# Side-chain choices in a minibinder against a Uma2 family endonuclease

The target is a Uma2 family endonuclease from Thermomonosporaceae, or possibly one domain of it. The binding site centres on an exposed strand, flanked by a largely hydrophobic patch and by loops and helices rich in charged residues.

Target sequence: MTATHEVPEEPPRVHADLREAFAALDVKPGFRAELVDGEISVSPPRDGRHETIVVAVDDWVREVHRLRLHRNLTLISPEGEYVPDGIAAPKGAFAGREWHSKPDGVAMVLEVTSGGSRDRKSAERDRGPKRRGYAAADIPLYLLIDRLEDKATIFSEPRGDDYTHSASVVLGEDLRIPAPLEGVLPTGEF

Starting sequence of the 87-residue minibinder: GIRVEQEPIREDGKPGYRYRVYPADPGEDSSTPFVVITILEVENEDGIRLVLARFRVEKPSPYIHEAVRLFKRLVVEAVEEVLERRR

Backbone model:
Amino acid sequence: MTATHEVPEEPPRVHADLREAFAALDVKPGFRAELVDGEISVSPPRDGRHETIVVAVDDWVREVHRLRLHRNLTLISPEGEYVPDGIAAPKGAFAGREWHSKPDGVAMVLEVTSGGSRDRKSAERDRGPKRRGYAAADIPLYLLIDRLEDKATIFSEPRGDDYTHSASVVLGEDLRIPAPLEGVLPTGEF
Amino acid sequence: GIRVEQEPIREDGKPGYRYRVYPADPGEDSSTPFVVITILEVENEDGIRLVLARFRVEKPSPYIHEAVRLFKRLVVEAVEEVLERRR
Repeated sequence: MTATHEVPEEPPRVHADLREAFAALDVKPGFRAELVDGEISVSPPRDGRHETIVVAVDDWVREVHRLRLHRNLTLISPEGEYVPDGIAAPKGAFAGREWHSKPDGVAMVLEVTSGGSRDRKSAERDRGPKRRGYAAADIPLYLLIDRLEDKATIFSEPRGDDYTHSASVVLGEDLRIPAPLEGVLPTGEF
Repeated sequence: GIRVEQEPIREDGKPGYRYRVYPADPGEDSSTPFVVITILEVENEDGIRLVLARFRVEKPSPYIHEAVRLFKRLVVEAVEEVLERRR
């Protein structure tokens, strides 16, 4: 044990107060509230292309791996509270649970960035703070469909607070997904 | 209480407002905000106007819940204003 570390001995009180305030938020249907990097963001409803991509990934995990893409669930971590566009896990994985930071059986989380120039800061959060948050939660796979960069990236092999491996393709090309899912994800309809 | 300063802004071409929230109590450090709120009007590719909102905590405050109530009100007002302009 050392007394010379710069790391705080306990979480800042700001985080606890902010989490309580965040839990009390009551946003309009269709809007999403997330807590990322000390900031609450309330984001507008997704568009049809976003939903088409999510449905395609759900079809893929269901057909190829007998999983489901769970939605509208909050992933709670020491670093934030996120609402992934999808959580690939067995059917019923969250039955009887209200909240969970890392439910057993989670194989992959999915984020699809907002299209166009609507919210570049949200895309930066998907590329950085959220990626690191999912890795810190020991989620084996993070699939990022980046509509602004026109690419699909699979991050894998989480270690500490980041993933150690990644692979990318231009949207439209097939993406190989590594263990634990293993398979080829077509992105032609993305 | 709280004291609020409003500033028009433009972020990545998106118009909106920034609100800096300070403690109003004379015995408190009121020289720096404890919360910063950002409200922006954004458009999707179809030209539909929408609201994007952010709430950032800068430092601890006993007034954090009052700041959250302000944030909720500002988001509702911004959404209503956007909808009225679409009519």

All structures and binding outcomes described here are computed rather than measured.

In the starting design, the binder's fourth strand pairs with the target strand through backbone hydrogen bonds, from binder Ala53 to target Val42 and from binder Phe55 to target Ile40. The binder's helix lies against target Asp17, Ala21 and Leu25, while its second and third strands reach target Arg118. Each step mutates the current lead, meaning the best design so far, and is judged against it.

## Step 1: R54D

Would you expect R54D to loosen this binder's hold on the target? Yes, the predicted hold loosens.

Binder Arg54, on the fourth strand, forms a salt bridge with target Glu39 and rests against target Lys121 despite their like charges. Aspartate gains a hydrogen bond to target Ser41 and a salt bridge with target Arg125, but puts negative charge beside Glu39, which also loses its bridge to binder Arg56. The new contacts apparently fail to compensate, and the starting design remains the current lead.

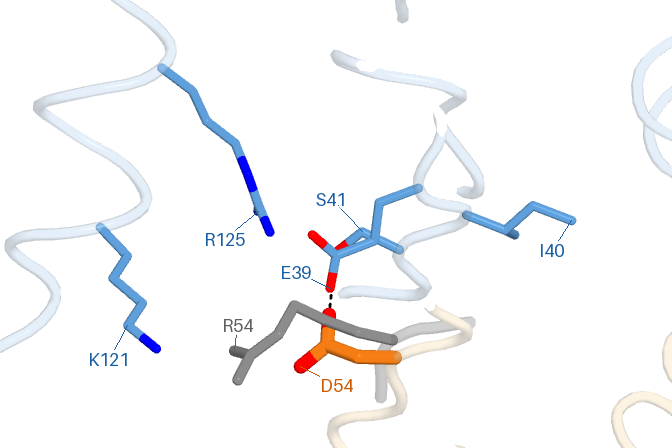
R54D with target Glu39, Ser41, Lys121 and Arg125, showing the old side chain in gray, the new one in orange and target residues in blue. Throughout, dashed lines are the polar contacts of just the one model drawn; some don't hold up in repeat predictions, and the text doesn't count them.

## Step 2: K14N+V79I

Is the K14N+V79I variant a stronger binder? Yes, it is predicted to be stronger.

On the second strand, binder Lys14 touches target Arg118 and hydrogen-bonds to the backbone of target Ser117; asparagine bonds to the Arg118 backbone instead. In the binder's helix, Ile79 settles against target Lys28 and Phe31, which the shorter valine only grazes. Binder Lys72 also gains a hydrogen bond to the backbone of target Ala24. Either mutation could supply the benefit, and both are carried forward.

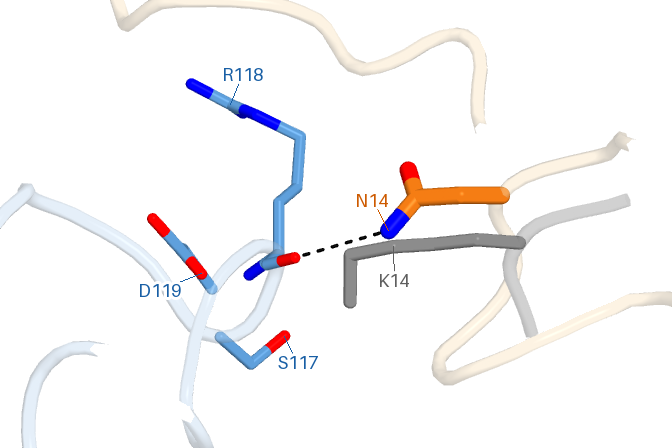
K14N beside target Ser117, Arg118 and Asp119.

## Step 3: V51Y+L52M

Is the V51Y+L52M variant predicted to bind the target more strongly? No, it appears comparable.

Both mutations lie on the fourth strand. Tyrosine makes fuller contact with target Phe31 and Val42 than valine does, while methionine keeps target Asp119 and trades Ser43 for Pro44. Binder Phe71, however, loses touch with target Val42, so the extra bulk may simply redistribute the packing. Neither mutation is kept.

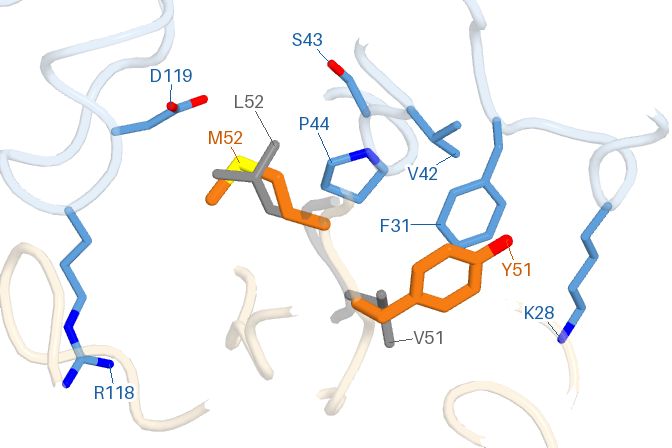
V51Y+L52M among target Phe31, Val42, Ser43, Pro44 and Asp119.

## Step 4: N14V

Would you expect N14V to loosen the binder's hold? No, the computed hold is essentially unchanged.

Valine cannot make asparagine's side-chain hydrogen bond to the backbone of target Arg118, and leans against that residue instead. Binder Arg54 also loses contact with target Lys121. The hydrogen bond seems replaceable by packing, but the current lead retains Asn14.

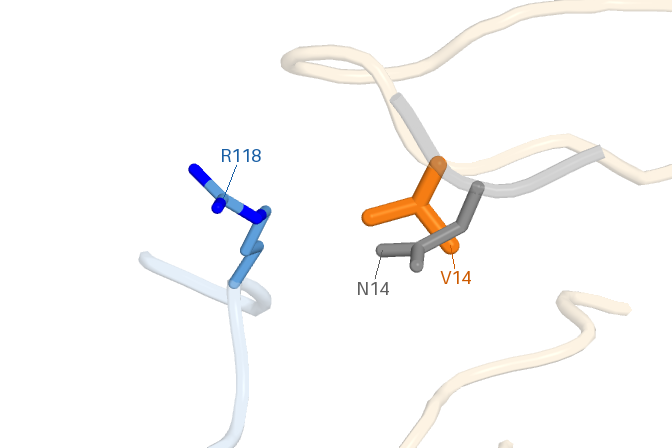
N14V next to target Arg118.

## Step 5: E43Y+V68A

Is the E43Y+V68A variant a stronger binder? No, it is expected to bind about as well.

Binder Glu43, on the third strand, touches and hydrogen-bonds to target Arg118, whereas tyrosine pairs backbone to backbone with target Ser117. In the binder's helix, Ala68 hardly reaches target Ala21, which valine contacts. The bond from binder Lys72 to target Ala24 also disappears. These changes may be minor or may offset one another, and both mutations are set aside.

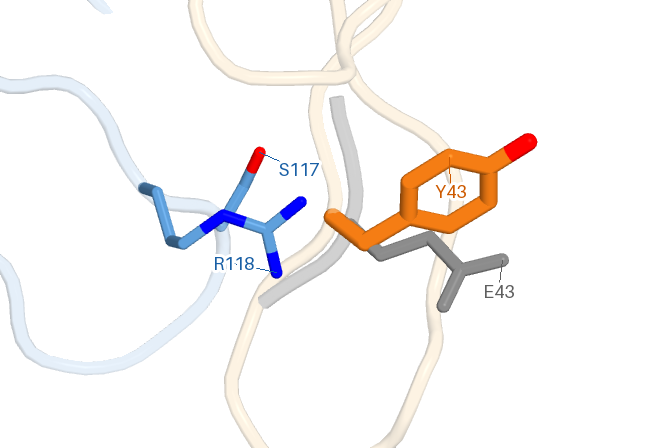
E43Y with target Ser117 and Arg118.

## Step 6: R56K

Is the R56K variant predicted to bind more strongly? No, it appears much the same.

Binder Arg56, on the fourth strand, lies along target Glu39 and forms a salt bridge with it. Lysine keeps the charge and the packing but loses the bridge, suggesting that this particular ion pair contributes little. Arg56 stays.

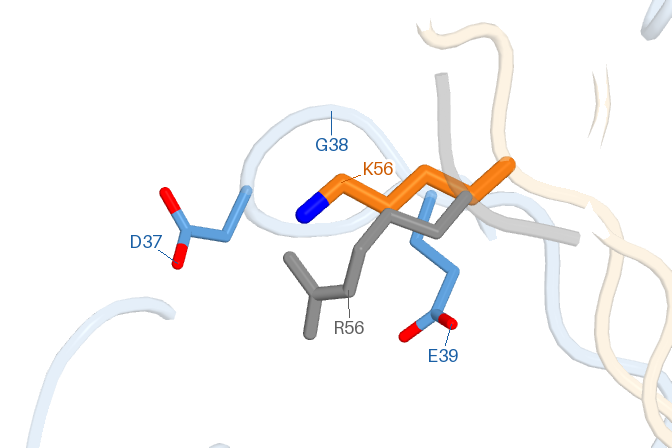
R56K near target Asp37, Gly38 and Glu39.

## Step 7: R54G+H65E

Would you expect R54G+H65E to loosen the hold on the target? Yes, the modelled hold loosens greatly.

Glycine gives up binder Arg54's salt bridge with target Glu39 and its packing against Glu39 and Lys121, and its flexibility suits strands poorly. In the helix, replacing binder His65 with glutamate brings a like charge near target Glu20. Binder Lys72 also loses target Ala24 and Leu25. Either mutation could be costly, and both are dropped.

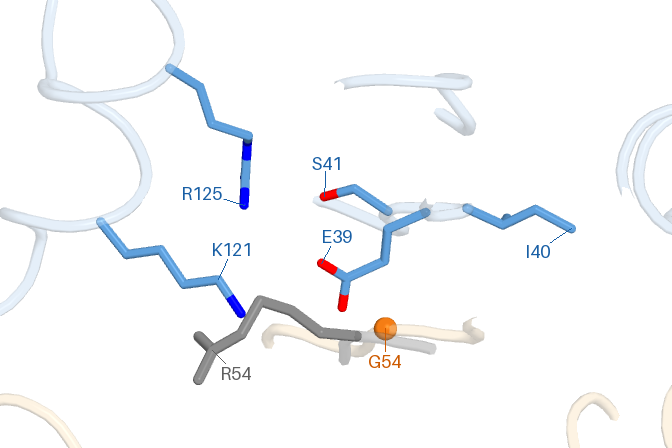
R54G with target Glu39, Ile40 and Lys121.

## Step 8: F71Y

Is the F71Y variant a stronger binder? No, it is predicted to be far weaker.

Binder Phe71 extends from the helix onto target Leu25 and Val42. With tyrosine, the binder cannot be placed reliably on the target, so there are no new contacts to interpret. One plausible reason is that the added hydroxyl finds neither room nor a hydrogen-bond partner among these hydrophobic residues. Phe71 is retained.

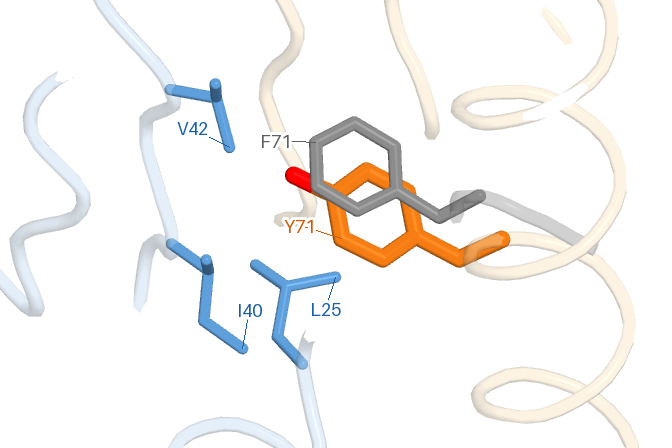
F71Y with target Leu25, Ile40 and Val42.

## Step 9: R56E

Is the R56E variant predicted to bind the target more strongly? No, it appears comparable.

Glutamate still lies against target Glu39, although a salt bridge becomes a meeting of like charges. Binder Arg54 loses its packing against Glu39, and binder Lys72 its bond to target Ala24. The contacts do not explain this tolerance, but together with step 6 it suggests that charge at binder position 56 matters little. The current lead is unchanged.

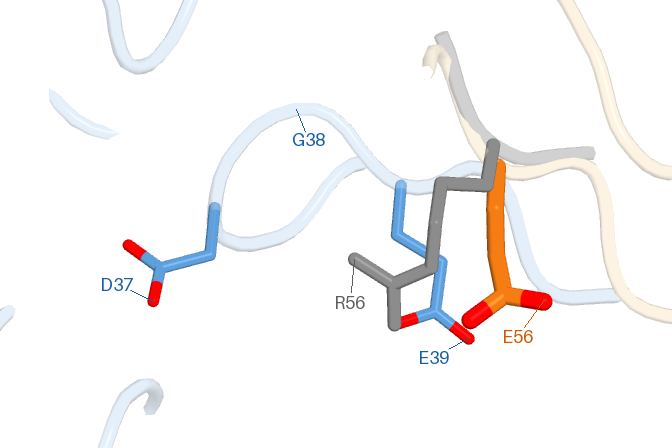
R56E near target Asp37, Gly38 and Glu39.

## Step 10: E45R+A53V

Would you expect E45R+A53V to loosen this binder's hold? Yes, the predicted hold is much looser.

Binder Glu45, in a loop, touches target Gly115 and forms a salt bridge with target Arg147, despite lying near target Asp47. Arginine loses both contacts and confronts Arg147 with a like charge. On the fourth strand, Val53 keeps the backbone bond to target Val42 and adds packing there, while binder Arg54 loses target Lys121. The charge reversal is a likely cause, but it is not tested alone. Neither mutation is kept.

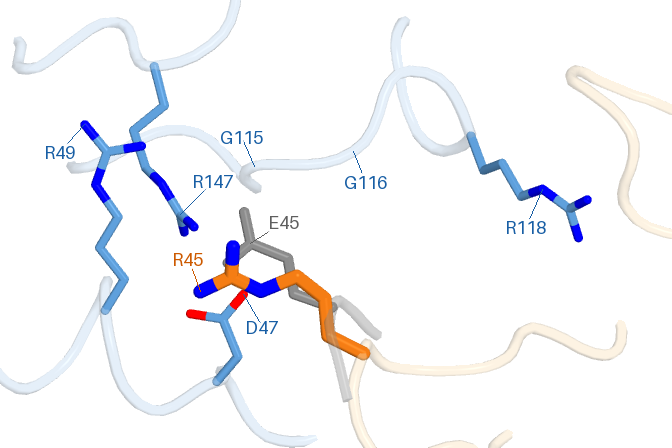
E45R among target Asp47, Gly115 and Arg147.

## Step 11: R54P+V57L

Is the R54P+V57L variant a stronger binder? No, its computed binding is far weaker.

Proline removes binder Arg54's salt bridge with target Glu39 and, lacking a backbone NH, may disturb the fourth strand. Further along, Leu57 keeps target Leu18 and exchanges target Val14 for His15. Elsewhere, binder Val75 gains target Val42, but binder Asp46 approaches the like-charged target Asp47, and binder Lys72 loses target Ala24 and Leu25. The result fits a preference for Arg54 without ruling out harm from Leu57. Both mutations are discarded.

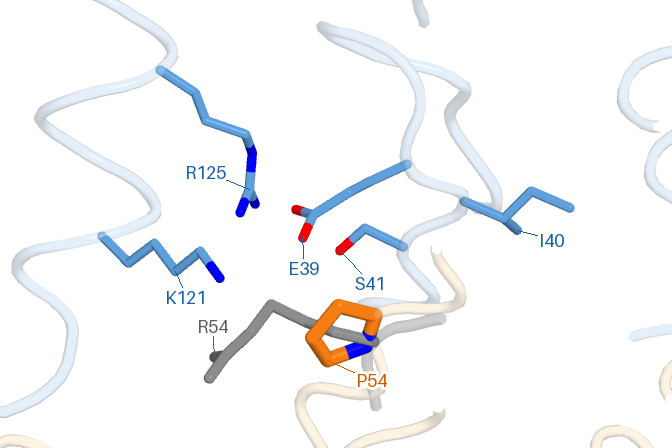
R54P beside target Glu39, Ile40, Ser41 and Lys121.

## Step 12: L52Y+A53T

Is the L52Y+A53T variant predicted to bind more strongly? No, it appears to bind more weakly.

On the fourth strand, Tyr52 trades leucine's contact with target Ser43 for Pro44 and adds a hydrogen bond to target Asp119. Binder Thr53 preserves the backbone bond to target Val42. Nothing in these contacts accounts for the decline, although burying polar groups can cost more than a new hydrogen bond returns. The current lead keeps Leu52 and Ala53.

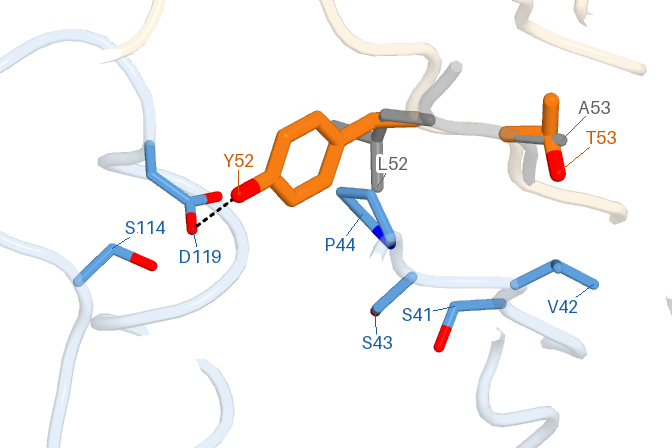
L52Y+A53T with target Val42, Ser43, Pro44 and Asp119.

## Step 13: I64H

Would you expect I64H to loosen the hold on the target? Yes, it is predicted to loosen.

At this position early in the binder's helix, isoleucine and histidine both only brush target Asp17. Binder Lys72 loses its bond to target Ala24, but that happens without penalty in steps 5 and 9. The contacts leave the result unexplained, and Ile64 stays.

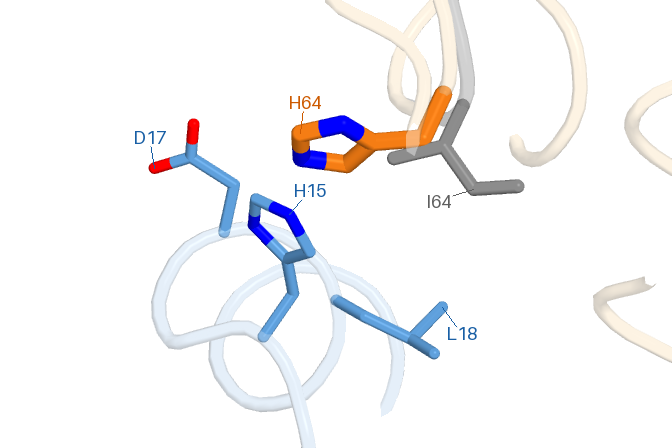
I64H near target His15, Asp17 and Leu18.

## Step 14: L83E

Is the L83E variant a stronger binder? Yes, its modelled binding is stronger.

Binder Leu83, near the end of the helix, has no consistent contact with the target. Glutamate forms a salt bridge with target Lys28, which probably helps by extending the interface at its edge, where a charge can remain partly solvated. The bond from binder Lys72 to target Ala24 is lost again. This variant becomes the current lead.

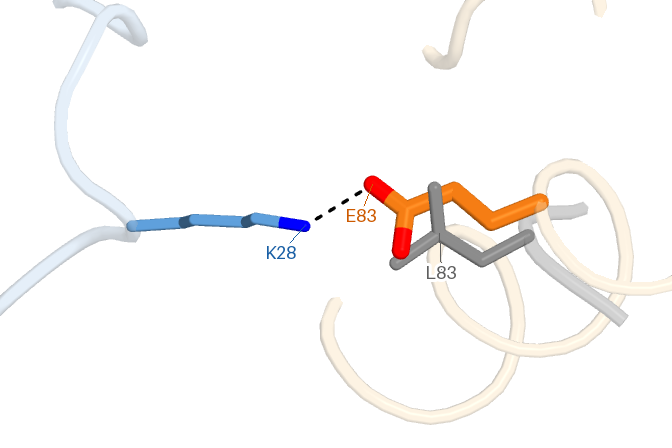
L83E with target Lys28.

## Step 15: L52I

Is the L52I variant predicted to bind the target more strongly? No, the two appear comparable.

In the current lead, binder Leu52 rests against target Pro44, and isoleucine does the same. A hydrophobic side chain of equal size seems to serve at this fourth-strand position despite its different branching. Leu52 is retained.

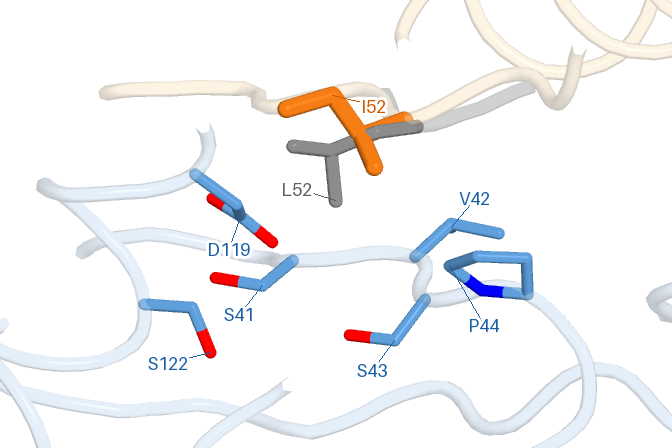
L52I beside target Ser43, Pro44 and Asp119.

## Step 16: L50S+F55L

Would you expect L50S+F55L to loosen this binder's hold? No, the predicted hold tightens.

Both fourth-strand side chains shrink. Ser50 only skims target Pro44, where leucine makes firm contact. Leu55 keeps the backbone bond to target Ile40 but gives up phenylalanine's packing against target Leu18 and Ile40. Meanwhile, binder Val68 and Phe71 both gain contact with Ile40, so the reduced bulk may let the helix settle closer. The mutations are not separated, and both enter the current lead.

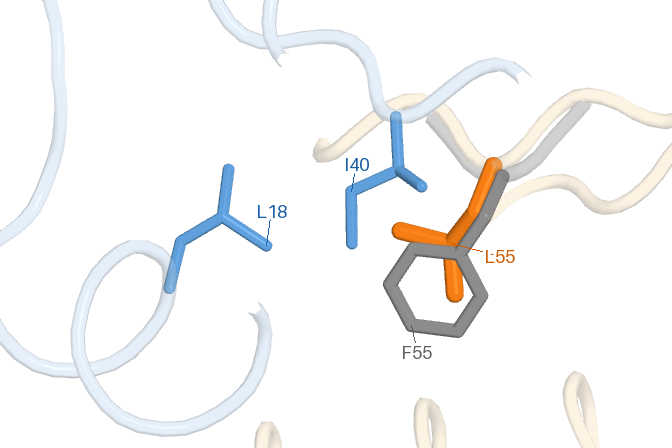
F55L with target Leu18 and Ile40.

## Step 17: E43R+L55Y

Is the E43R+L55Y variant a stronger binder? No, it is expected to be weaker.

Binder Glu43 now only grazes target Arg118, and arginine in its place finds no lasting partner. Tyr55 keeps the backbone bond and reaches target Leu18 and Ile40. However, binder Ile64, His65 and Glu11 lose target Leu18, Asp17 and Lys121, respectively. The ring may crowd the helix, although Arg43 could also contribute. Neither mutation is carried forward.

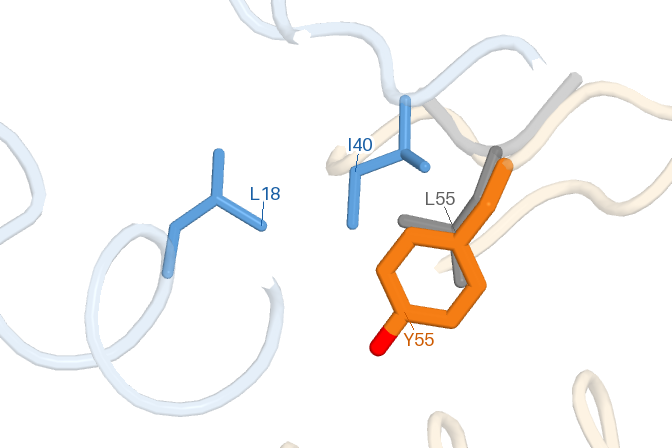
L55Y with target Leu18 and Ile40.

## Step 18: L55F+I79L

Is the L55F+I79L variant predicted to bind more strongly? No, it appears to bind more weakly.

Binder Leu79 touches target Phe31 as isoleucine does, and Phe55 adds packing against target Ala21 and Ile40. Binder Arg54 regains its bridge to target Glu39, binder Pro60 meets target Arg13, and target Pro44 switches from binder Leu52 to Ser50. Yet binder Ile64 and His65 again lose target Leu18 and Asp17. The repetition suggests that a ring at binder position 55 competes with the helix, though I79L may share the blame. Both mutations are dropped.

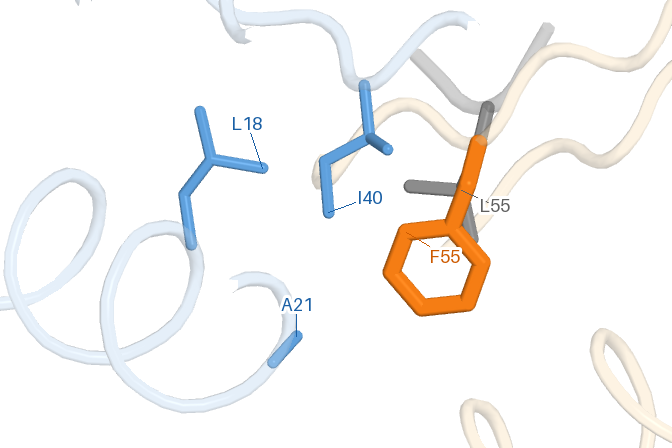
L55F with target Leu18, Ala21 and Ile40.

## The final design

The best design overall comes from step 16. It carries K14N+L50S+F55L+V79I+L83E and is predicted to bind far better than the starting design.

Final sequence: GIRVEQEPIREDGNPGYRYRVYPADPGEDSSTPFVVITILEVENEDGIRSVLARLRVEKPSPYIHEAVRLFKRLVVEAIEEVEERRR

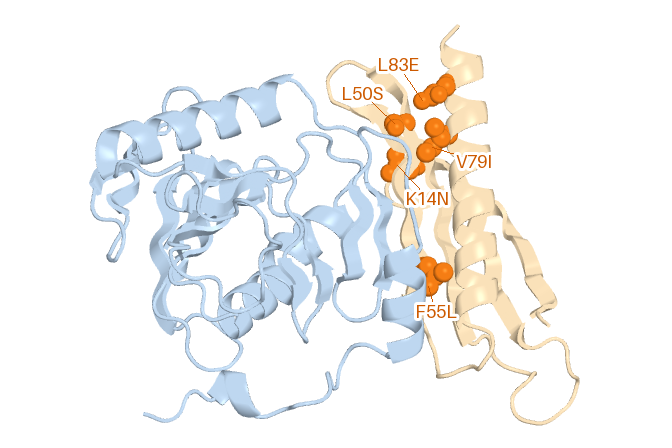
The final complex, with the target in pale blue, the binder in pale orange and side chains that differ from the start as orange spheres.

## What this target wants from a binder

The predictions favor a strand that pairs with target Val42 and Ile40 through the backbone of binder positions 53 and 55. Between them they favor Arg54, beside target Glu39, since every variant with aspartate, glycine or proline there fares worse. Small Ala53, nonaromatic Leu55 alongside Ser50, and acidic Glu45 facing target Arg147 are also preferred, though each preference rests on paired mutations.

Along the binder's helix, the predictions favor Phe71 against target Leu25, Ile40 and Val42, Ile64 near target Leu18, and Glu83 opposite target Lys28. Hydrophobic Ile79 against target Phe31 is favored in combination with Asn14. Tyrosine at binder position 71 and histidine at 64 are best avoided.

Other binder positions appear more forgiving: 14 accepts asparagine or valine, 52 leucine or isoleucine, and 56 either charge. Extra bulk on the pairing strand brings no predicted gain in these variants, perhaps because the helix needs room to reach the same hydrophobic surface.